# Minibinder variants against the molybdopterin synthase sulfur carrier subunit

The target is the molybdopterin synthase sulfur carrier subunit from Actinomycetes.

Target sequence: MNETKTIRVRYWAAARSAAGVAEESVDVPGPLSLAELRAEVAQRHPDSRLPDVIAVCSVLIGDRPVSSGDPGAVVVRPGDTVEFLPPFAGG

Starting binder sequence: PLAEIFAFVATFKDEPYRGFLTLIIGHIRQNQYQVEHLGLSRRQRREREEEIAGFKEKLAKVLARYRAEQ

Backbone model:
């Protein structure tokens, strides 16, 4: 079974609307940074608002929220599920 | 139940969990408000209700992860 070479990406709220899908699989050769994953996802949706939306999203990896900080230091691995949740706009 | 969960989460000291759980709750409340107060089509209402259910499930999973790590 070749299941270890993908990252499942899920989108919520405005990110889901911008992506046009609730989730997708991203084939990867190995571990990558969260910054690299955001860039890959943005590249897949160039004619949408998704690149702008995911730039400001809060992120879960495996139901664990990602701390604020350097997304280049956050590692995402094949088999992980990464979820994007945009900021709540209300007061 | 949701107001009680919100009050409970507000006492958390763990910043990534407190912030994220508060954000999920905000999205649930906004979608509930839209269902209750806007003139949505049947399809739009169904979509909002599905998103509410998804957020509630995720809220439970993230909260369970937090409790397991305490």
């Amino acid at each position: 079974m070749n299941e270890t070479k993908t990252i499942r990406v899920r989108y919520w709220a405005a990110a889901r609307s911008a992506a046009g899908v609730a989730e997708e699989s991203v084939d990867v050769p190995g571990p990558l940074s969260l910054a690299e994953l955001r860039a890959e996802v943005a590249q897949r949706h160039p004619d949408s608002r998704l690149p702008d939306v995911i730039a400001v999203c809060s992120v879960l990896i495996g139901d664990r929220p990602v701390s604020s900080g350097d997304p280049g230091a956050v590692v995402v691995r094949p088999g992980d599920t990464v979820e994007f949740l945009p900021p709540f706009a209300g007061g | 139940p949701l107001a009680e969960i919100f009050a409970f989460v507000a006492t958390f000291k763990d910043e990534p969990y407190r912030g994220f759980l508060t954000l999920i709750i905000g999205h649930i409340r906004q979608n509930q408000y839209q269902v209750e107060h806007l003139g949505l089509s049947r399809r739009q209402r169904r979509e909002r209700e599905e998103e509410i259910a998804g957020f509630k499930e995720k809220l439970a999973k993230v909260l369970a992860r937090y409790r397991a790590e305490q």

All structures and binding changes here are computed predictions, not experimental observations.

## p.Phe20Met

Binder Phe20, in helix 2, lies against target Ser58, Val59, Leu60, Pro65 and Leu85. The p.Phe20Met variant is likely to bind more avidly than the starting sequence, according to the model. Methionine keeps these contacts, and target Leu85 now meets binder Ile24 in place of His27 and Phe55. A flexible side chain may fit this largely nonpolar patch better than a rigid ring. This variant becomes the parent sequence.

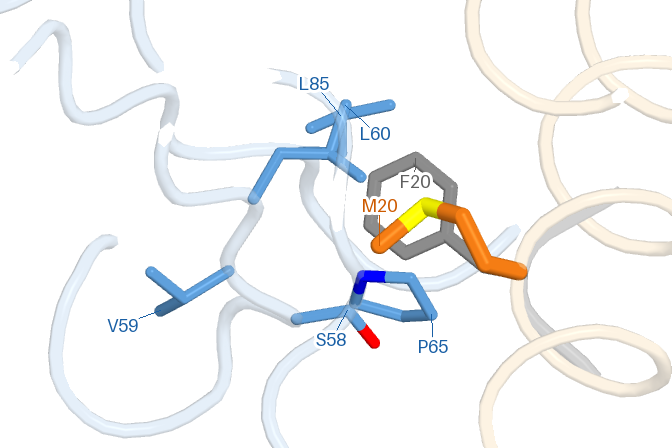
Close-up of p.Phe20Met, with the old side chain gray, the new one orange, and target Ser58, Val59, Leu60, Pro65 and Leu85 blue. These views use one predicted model apiece and draw its polar contacts as dashes; the text counts only contacts that most of the models share.

## p.Tyr17Ile/p.Lys58Arg/p.Lys61Ile

Binder Tyr17 (helix 2) touches target Pro65, and Lys61 (helix 3) touches target Asp63. Binder Lys58 (helix 3) forms salt bridges with target Asp63 and Glu83 and rests on Trp12 and Leu60. Checked in silico, the combination looks like a downgrade. Both isoleucines keep the old contacts, but Arg58 loses target Asp63 and Leu60. Its broader tip may fit poorly, though no substitution is tested separately. The parent sequence stays.

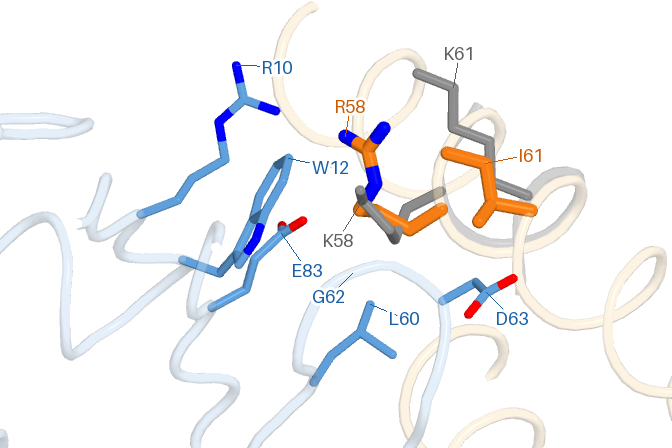
Substitutions p.Lys58Arg and p.Lys61Ile with target Trp12, Leu60, Asp63 and Glu83.

## p.Leu23Val

Binder Leu23, in helix 2, contacts target Leu85, Pro87 and Phe88. In the presence of p.Leu23Val, predicted binding appears unaffected. The shorter valine only grazes target Ser58, Leu85 and Pro86, suggesting that leucine's full reach is dispensable. Leucine is retained.

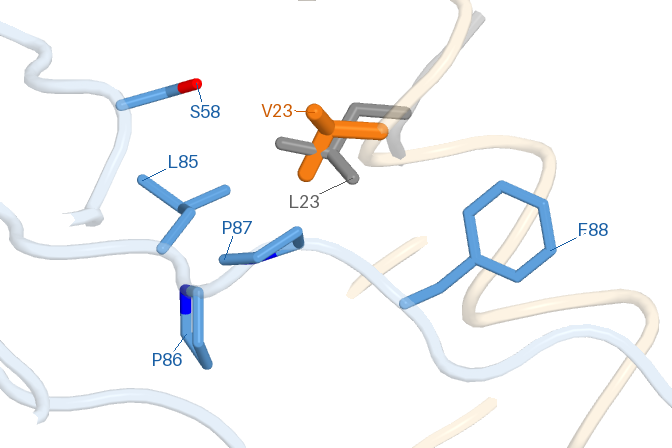
Substitution p.Leu23Val with target Ser58, Leu85, Pro86, Pro87 and Phe88.

## p.Tyr17Val/p.Gly54Ile/p.Lys58Val

Binder Tyr17 meets target Pro65, Gly54 (helix 3) skims target Trp12, and Lys58 pairs with target Asp63 and Glu83. This variant is predicted to bind less avidly than the parent sequence, which stays. Val17 hardly reaches target Pro65, Ile54 meets target Arg10, and Val58 keeps only target Trp12. Losing the lysine's salt bridges is a plausible cost, but the other substitutions may contribute.

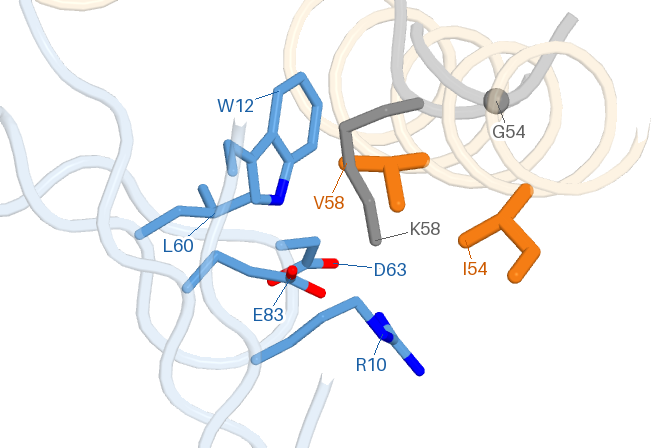
Substitutions p.Lys58Val and p.Gly54Ile with target Arg10, Trp12, Asp63 and Glu83.

## p.His27Val/p.Lys58Asn/p.Glu69Trp

Binder His27 (helix 2) hydrogen-bonds to the backbone of target Pro86, Lys58 bridges target Asp63 and Glu83, and Glu69 (helix 3) brushes target Arg64. In silico, this set looks like a large downgrade. Val27 touches target Phe88, Asn58 touches target Leu60 and hydrogen-bonds to Glu83, and Trp69 finds no stable partner. The lost backbone bond and salt bridges may together explain the drop. None is carried forward.

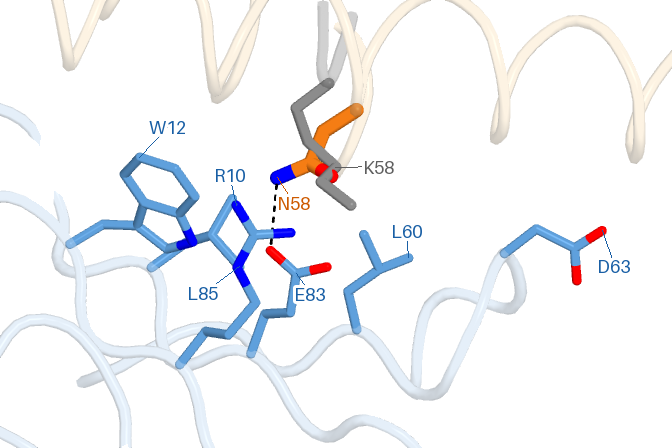
Substitution p.Lys58Asn with target Trp12, Leu60, Asp63 and Glu83.

## p.Val62Lys

Binder Val62, in helix 3, sits against target Leu60. With p.Val62Lys present, predicted binding appears greatly diminished. The model cannot place this variant reliably, so its contacts are unknown. One possibility is that a long, charged side chain is costly to bury against leucine. Valine stays.

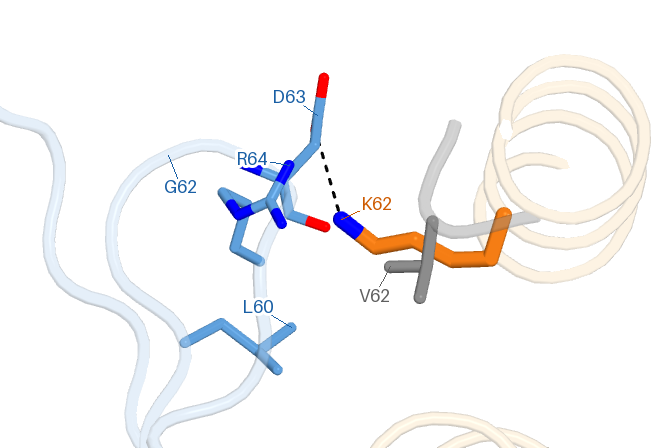
Substitution p.Val62Lys with target Leu60, Gly62, Asp63 and Arg64.

## p.Gln30Arg

Binder Gln30, in helix 2, leans on target Phe88. The p.Gln30Arg variant is expected to bind about as well as the parent sequence. Arginine keeps that contact and gains no salt bridge, which may be why the charge adds nothing evident. It is not adopted.

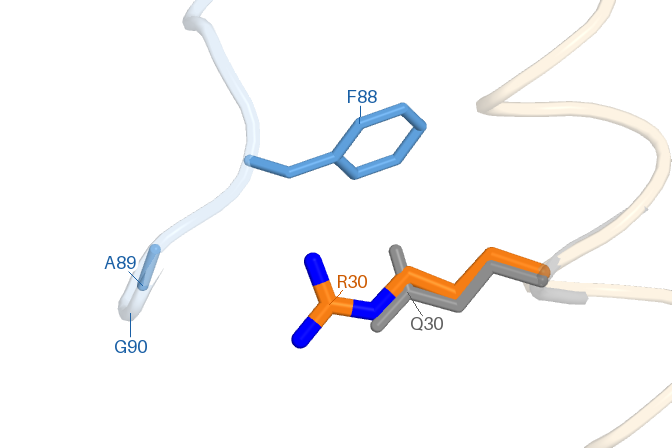
Substitution p.Gln30Arg with target Phe88, Ala89 and Gly90.

## p.His27Val

Binder His27, with its hydrogen bond to the target Pro86 backbone, now changes alone. Checked in silico, p.His27Val looks like a downgrade. Valine contacts target Phe88, but its side chain cannot hydrogen-bond, and binder Leu23 loses target Pro87 and Phe88. Histidine may help hold this target loop against helix 2, and it is retained. The drop is smaller than with p.His27Val/p.Lys58Asn/p.Glu69Trp, suggesting an added cost from at least one of the other two substitutions.

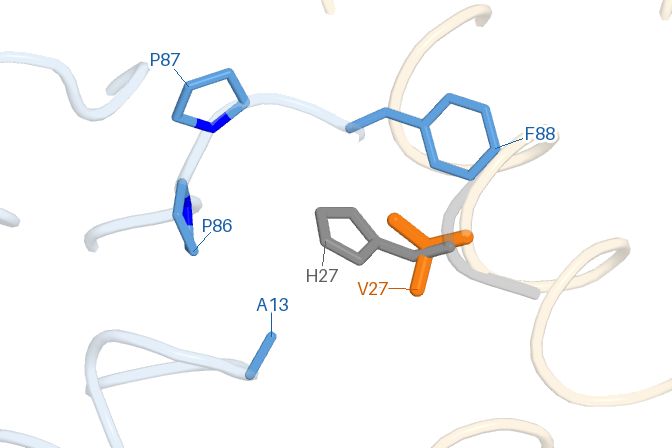
Substitution p.His27Val with target Ala13, Pro86, Pro87 and Phe88.

## p.Pro16Ala

Binder Pro16, early in helix 2, touches target Pro65 and Ser67. In the presence of p.Pro16Ala, modelled binding appears enhanced. Alanine touches the same residues, so the contacts do not explain the gain. This variant becomes the parent sequence.

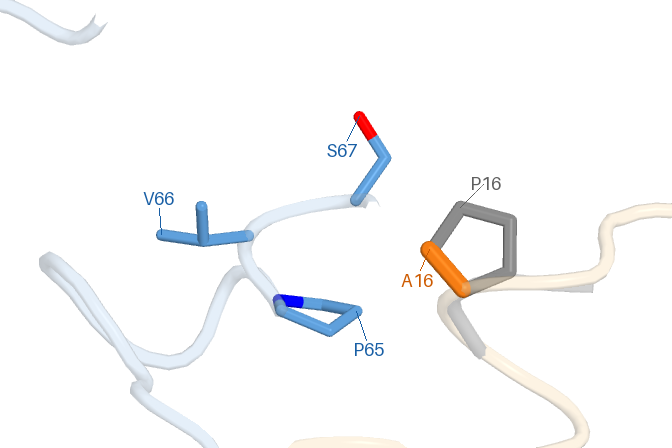
Substitution p.Pro16Ala with target Pro65, Val66 and Ser67.

## p.Gln30Met/p.Lys61Gly/p.Val62Phe

Binder Gln30 contacts target Phe88, Lys61 contacts target Asp63, and Val62 contacts target Leu60 and Asp63. The variant is predicted to bind far less avidly than the parent sequence, which stays. Met30 only skims the target, Gly61 loses steady contact, and Phe62 keeps target Asp63 but not Leu60. Binder Lys58 also loses its bridge to target Asp63. The ring may be too bulky and glycine may loosen helix 3, but these effects cannot be separated.

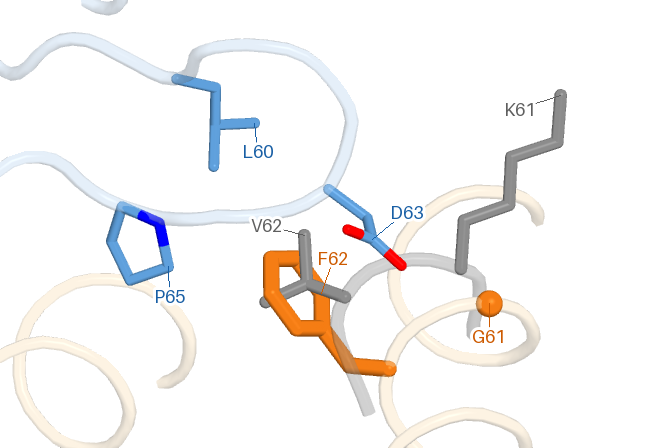
Substitutions p.Val62Phe and p.Lys61Gly with target Leu60, Asp63 and Pro65.

## p.Phe6Ala/p.Gly26Ser/p.Gln30Gly

Binder Phe6 (helix 1) has no lasting target contact. In helix 2, Gly26 grazes target Phe88 and Gln30 rests against it. In silico, this trio looks like an upgrade. Ala6 stays off the interface, Ser26 and Gly30 only brush target Phe88, and binder Glu51 loses its hydrogen bond to the target Ala13 backbone. These contacts do not account for the gain, and no single substitution can take credit. All three enter the parent sequence.

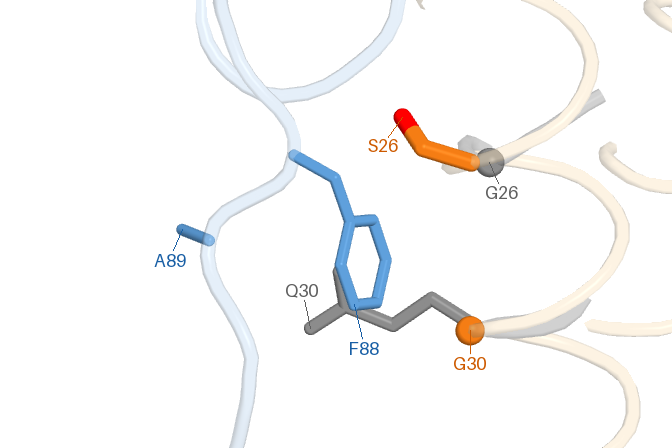
Substitutions p.Gln30Gly and p.Gly26Ser with target Phe88 and Ala89.

## p.Leu23His

Binder Leu23 now lies against target Leu85 and Pro87. With p.Leu23His present, computed binding appears sharply diminished. Histidine keeps both contacts and adds hydrogen bonds to target Ser58 and the Pro86 backbone, while binder Met20 loses target Leu85. Since valine is tolerated here, the likely problem is burying a larger, polar ring, a cost the new bonds may not repay. Leucine stays.

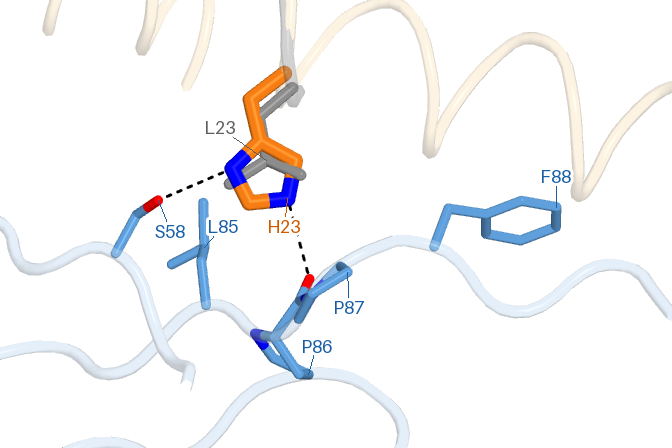
Substitution p.Leu23His with target Ser58, Leu85, Pro86 and Pro87.

## p.Ser26Asn

Binder Ser26 makes glancing contact with target Phe88. The p.Ser26Asn variant is expected to bind about as well as the parent sequence. Asparagine is just as peripheral, which may explain the tolerance, although binder Leu23 loses target Pro87. Serine is retained.

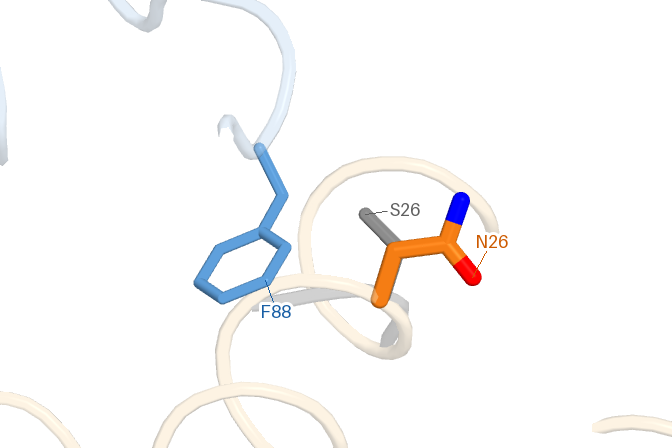
Substitution p.Ser26Asn with target Phe88.

## p.Tyr17Phe

Binder Tyr17 rests on target Pro65. Checked in silico, p.Tyr17Phe looks like a wash. Phenylalanine keeps target Pro65 and also meets Arg64, so the tyrosine hydroxyl seems to contribute little. The parent sequence is unchanged.

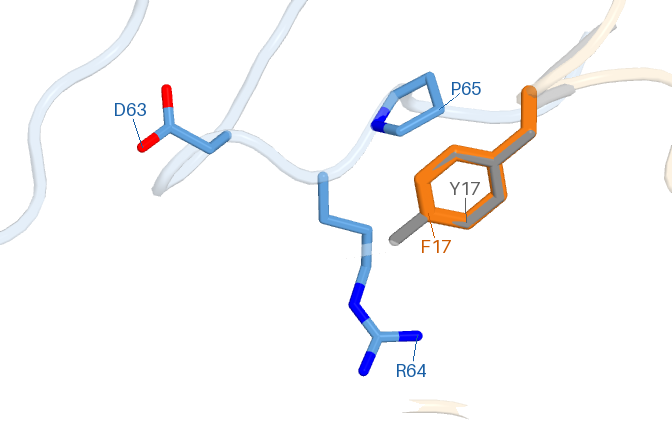
Substitution p.Tyr17Phe with target Asp63, Arg64 and Pro65.

## p.Arg65Leu

Binder Arg65, in helix 3, touches target Asp63 and Arg64, placing two positive charges close together. In the presence of p.Arg65Leu, predicted binding appears unaffected. Leucine keeps both contacts without the charge, and binder Val62 gains target Asp63 and Pro65. The repulsion is perhaps mild to begin with. Arginine stays.

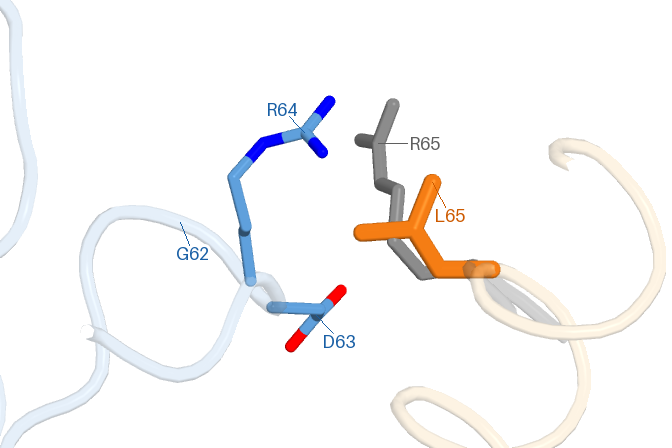
Substitution p.Arg65Leu with target Gly62, Asp63 and Arg64.

## p.Glu69Asp

Binder Glu69 now lies along target Arg64 and forms a salt bridge with it. The p.Glu69Asp variant is predicted to bind about as well as the parent sequence. The shorter aspartate loses the packing but keeps the bridge, so the extra length seems unnecessary. Glutamate is retained.

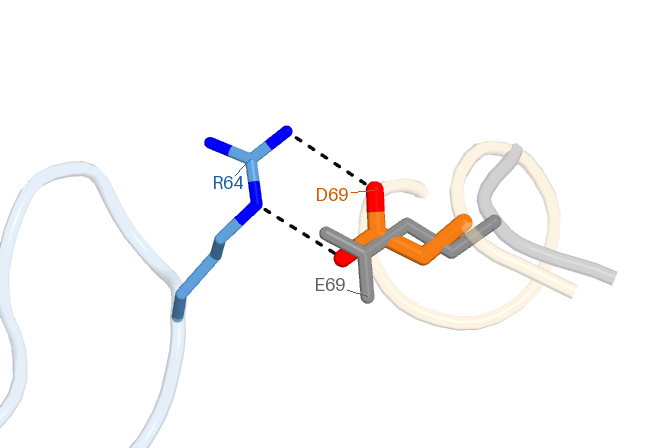
Substitution p.Glu69Asp with target Arg64.

## p.Lys56Gln

Binder Lys56, in helix 3, has no persistent contact with the target. In silico, p.Lys56Gln looks like a wash. Glutamine makes none either, as expected for a position outside the interface. It is not carried forward.

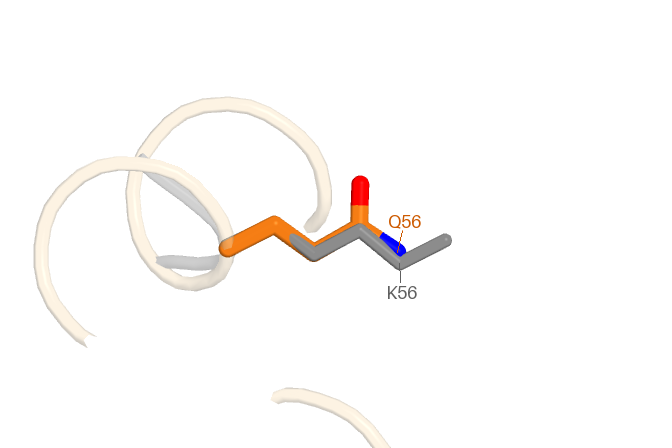
Substitution p.Lys56Gln, with no target residue close enough to draw.

## The final design

The best design overall carries p.Phe6Ala/p.Pro16Ala/p.Phe20Met/p.Gly26Ser/p.Gln30Gly. It is predicted to bind far better than the starting sequence, and its interface is modelled with confidence.

Final binder sequence: PLAEIAAFVATFKDEAYRGMLTLIISHIRGNQYQVEHLGLSRRQRREREEEIAGFKEKLAKVLARYRAEQ

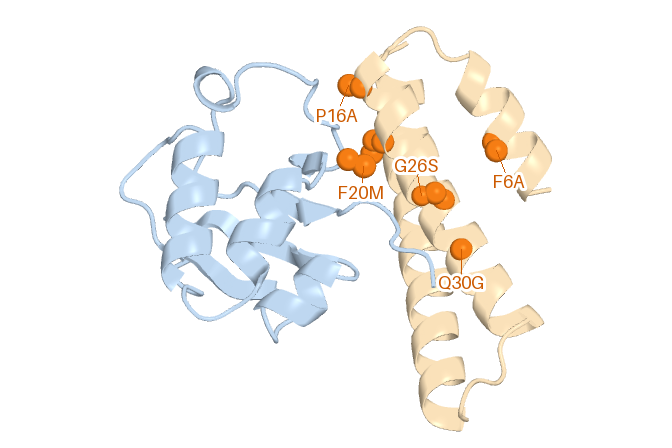
The final complex, with the target pale blue, the binder pale orange, and side chains that differ from the start as orange spheres.

## What this target wants from a binder

On binder helix 2, the predictions favor nonpolar side chains facing the target strands around Leu60 and Leu85. Methionine is preferred to phenylalanine at binder position 20, with Ile24 alongside and leucine or valine at 23. Alanine at 16 and an aromatic ring at 17 cover target Pro65. Histidine at 27 supplies a hydrogen bond to the target Pro86 backbone.

On helix 3, they favor a compact nonpolar residue at 62 against target Leu60, while binder Phe55 covers target Trp12. Lysine at 58 reaches both target Asp63 and Glu83. Every variant replacing it fares worse, although each also carries other substitutions. Binder positions 26, 30, 56, 65 and 69 tolerate the single substitutions tried.

The predictions disfavor histidine at 23, valine at 27 and lysine at 62, and, less certainly, a bulky ring at 62 or glycine at 61. Added hydrogen bonds alone do not ensure better predicted binding, particularly where they bring a polar group onto the target's nonpolar patch.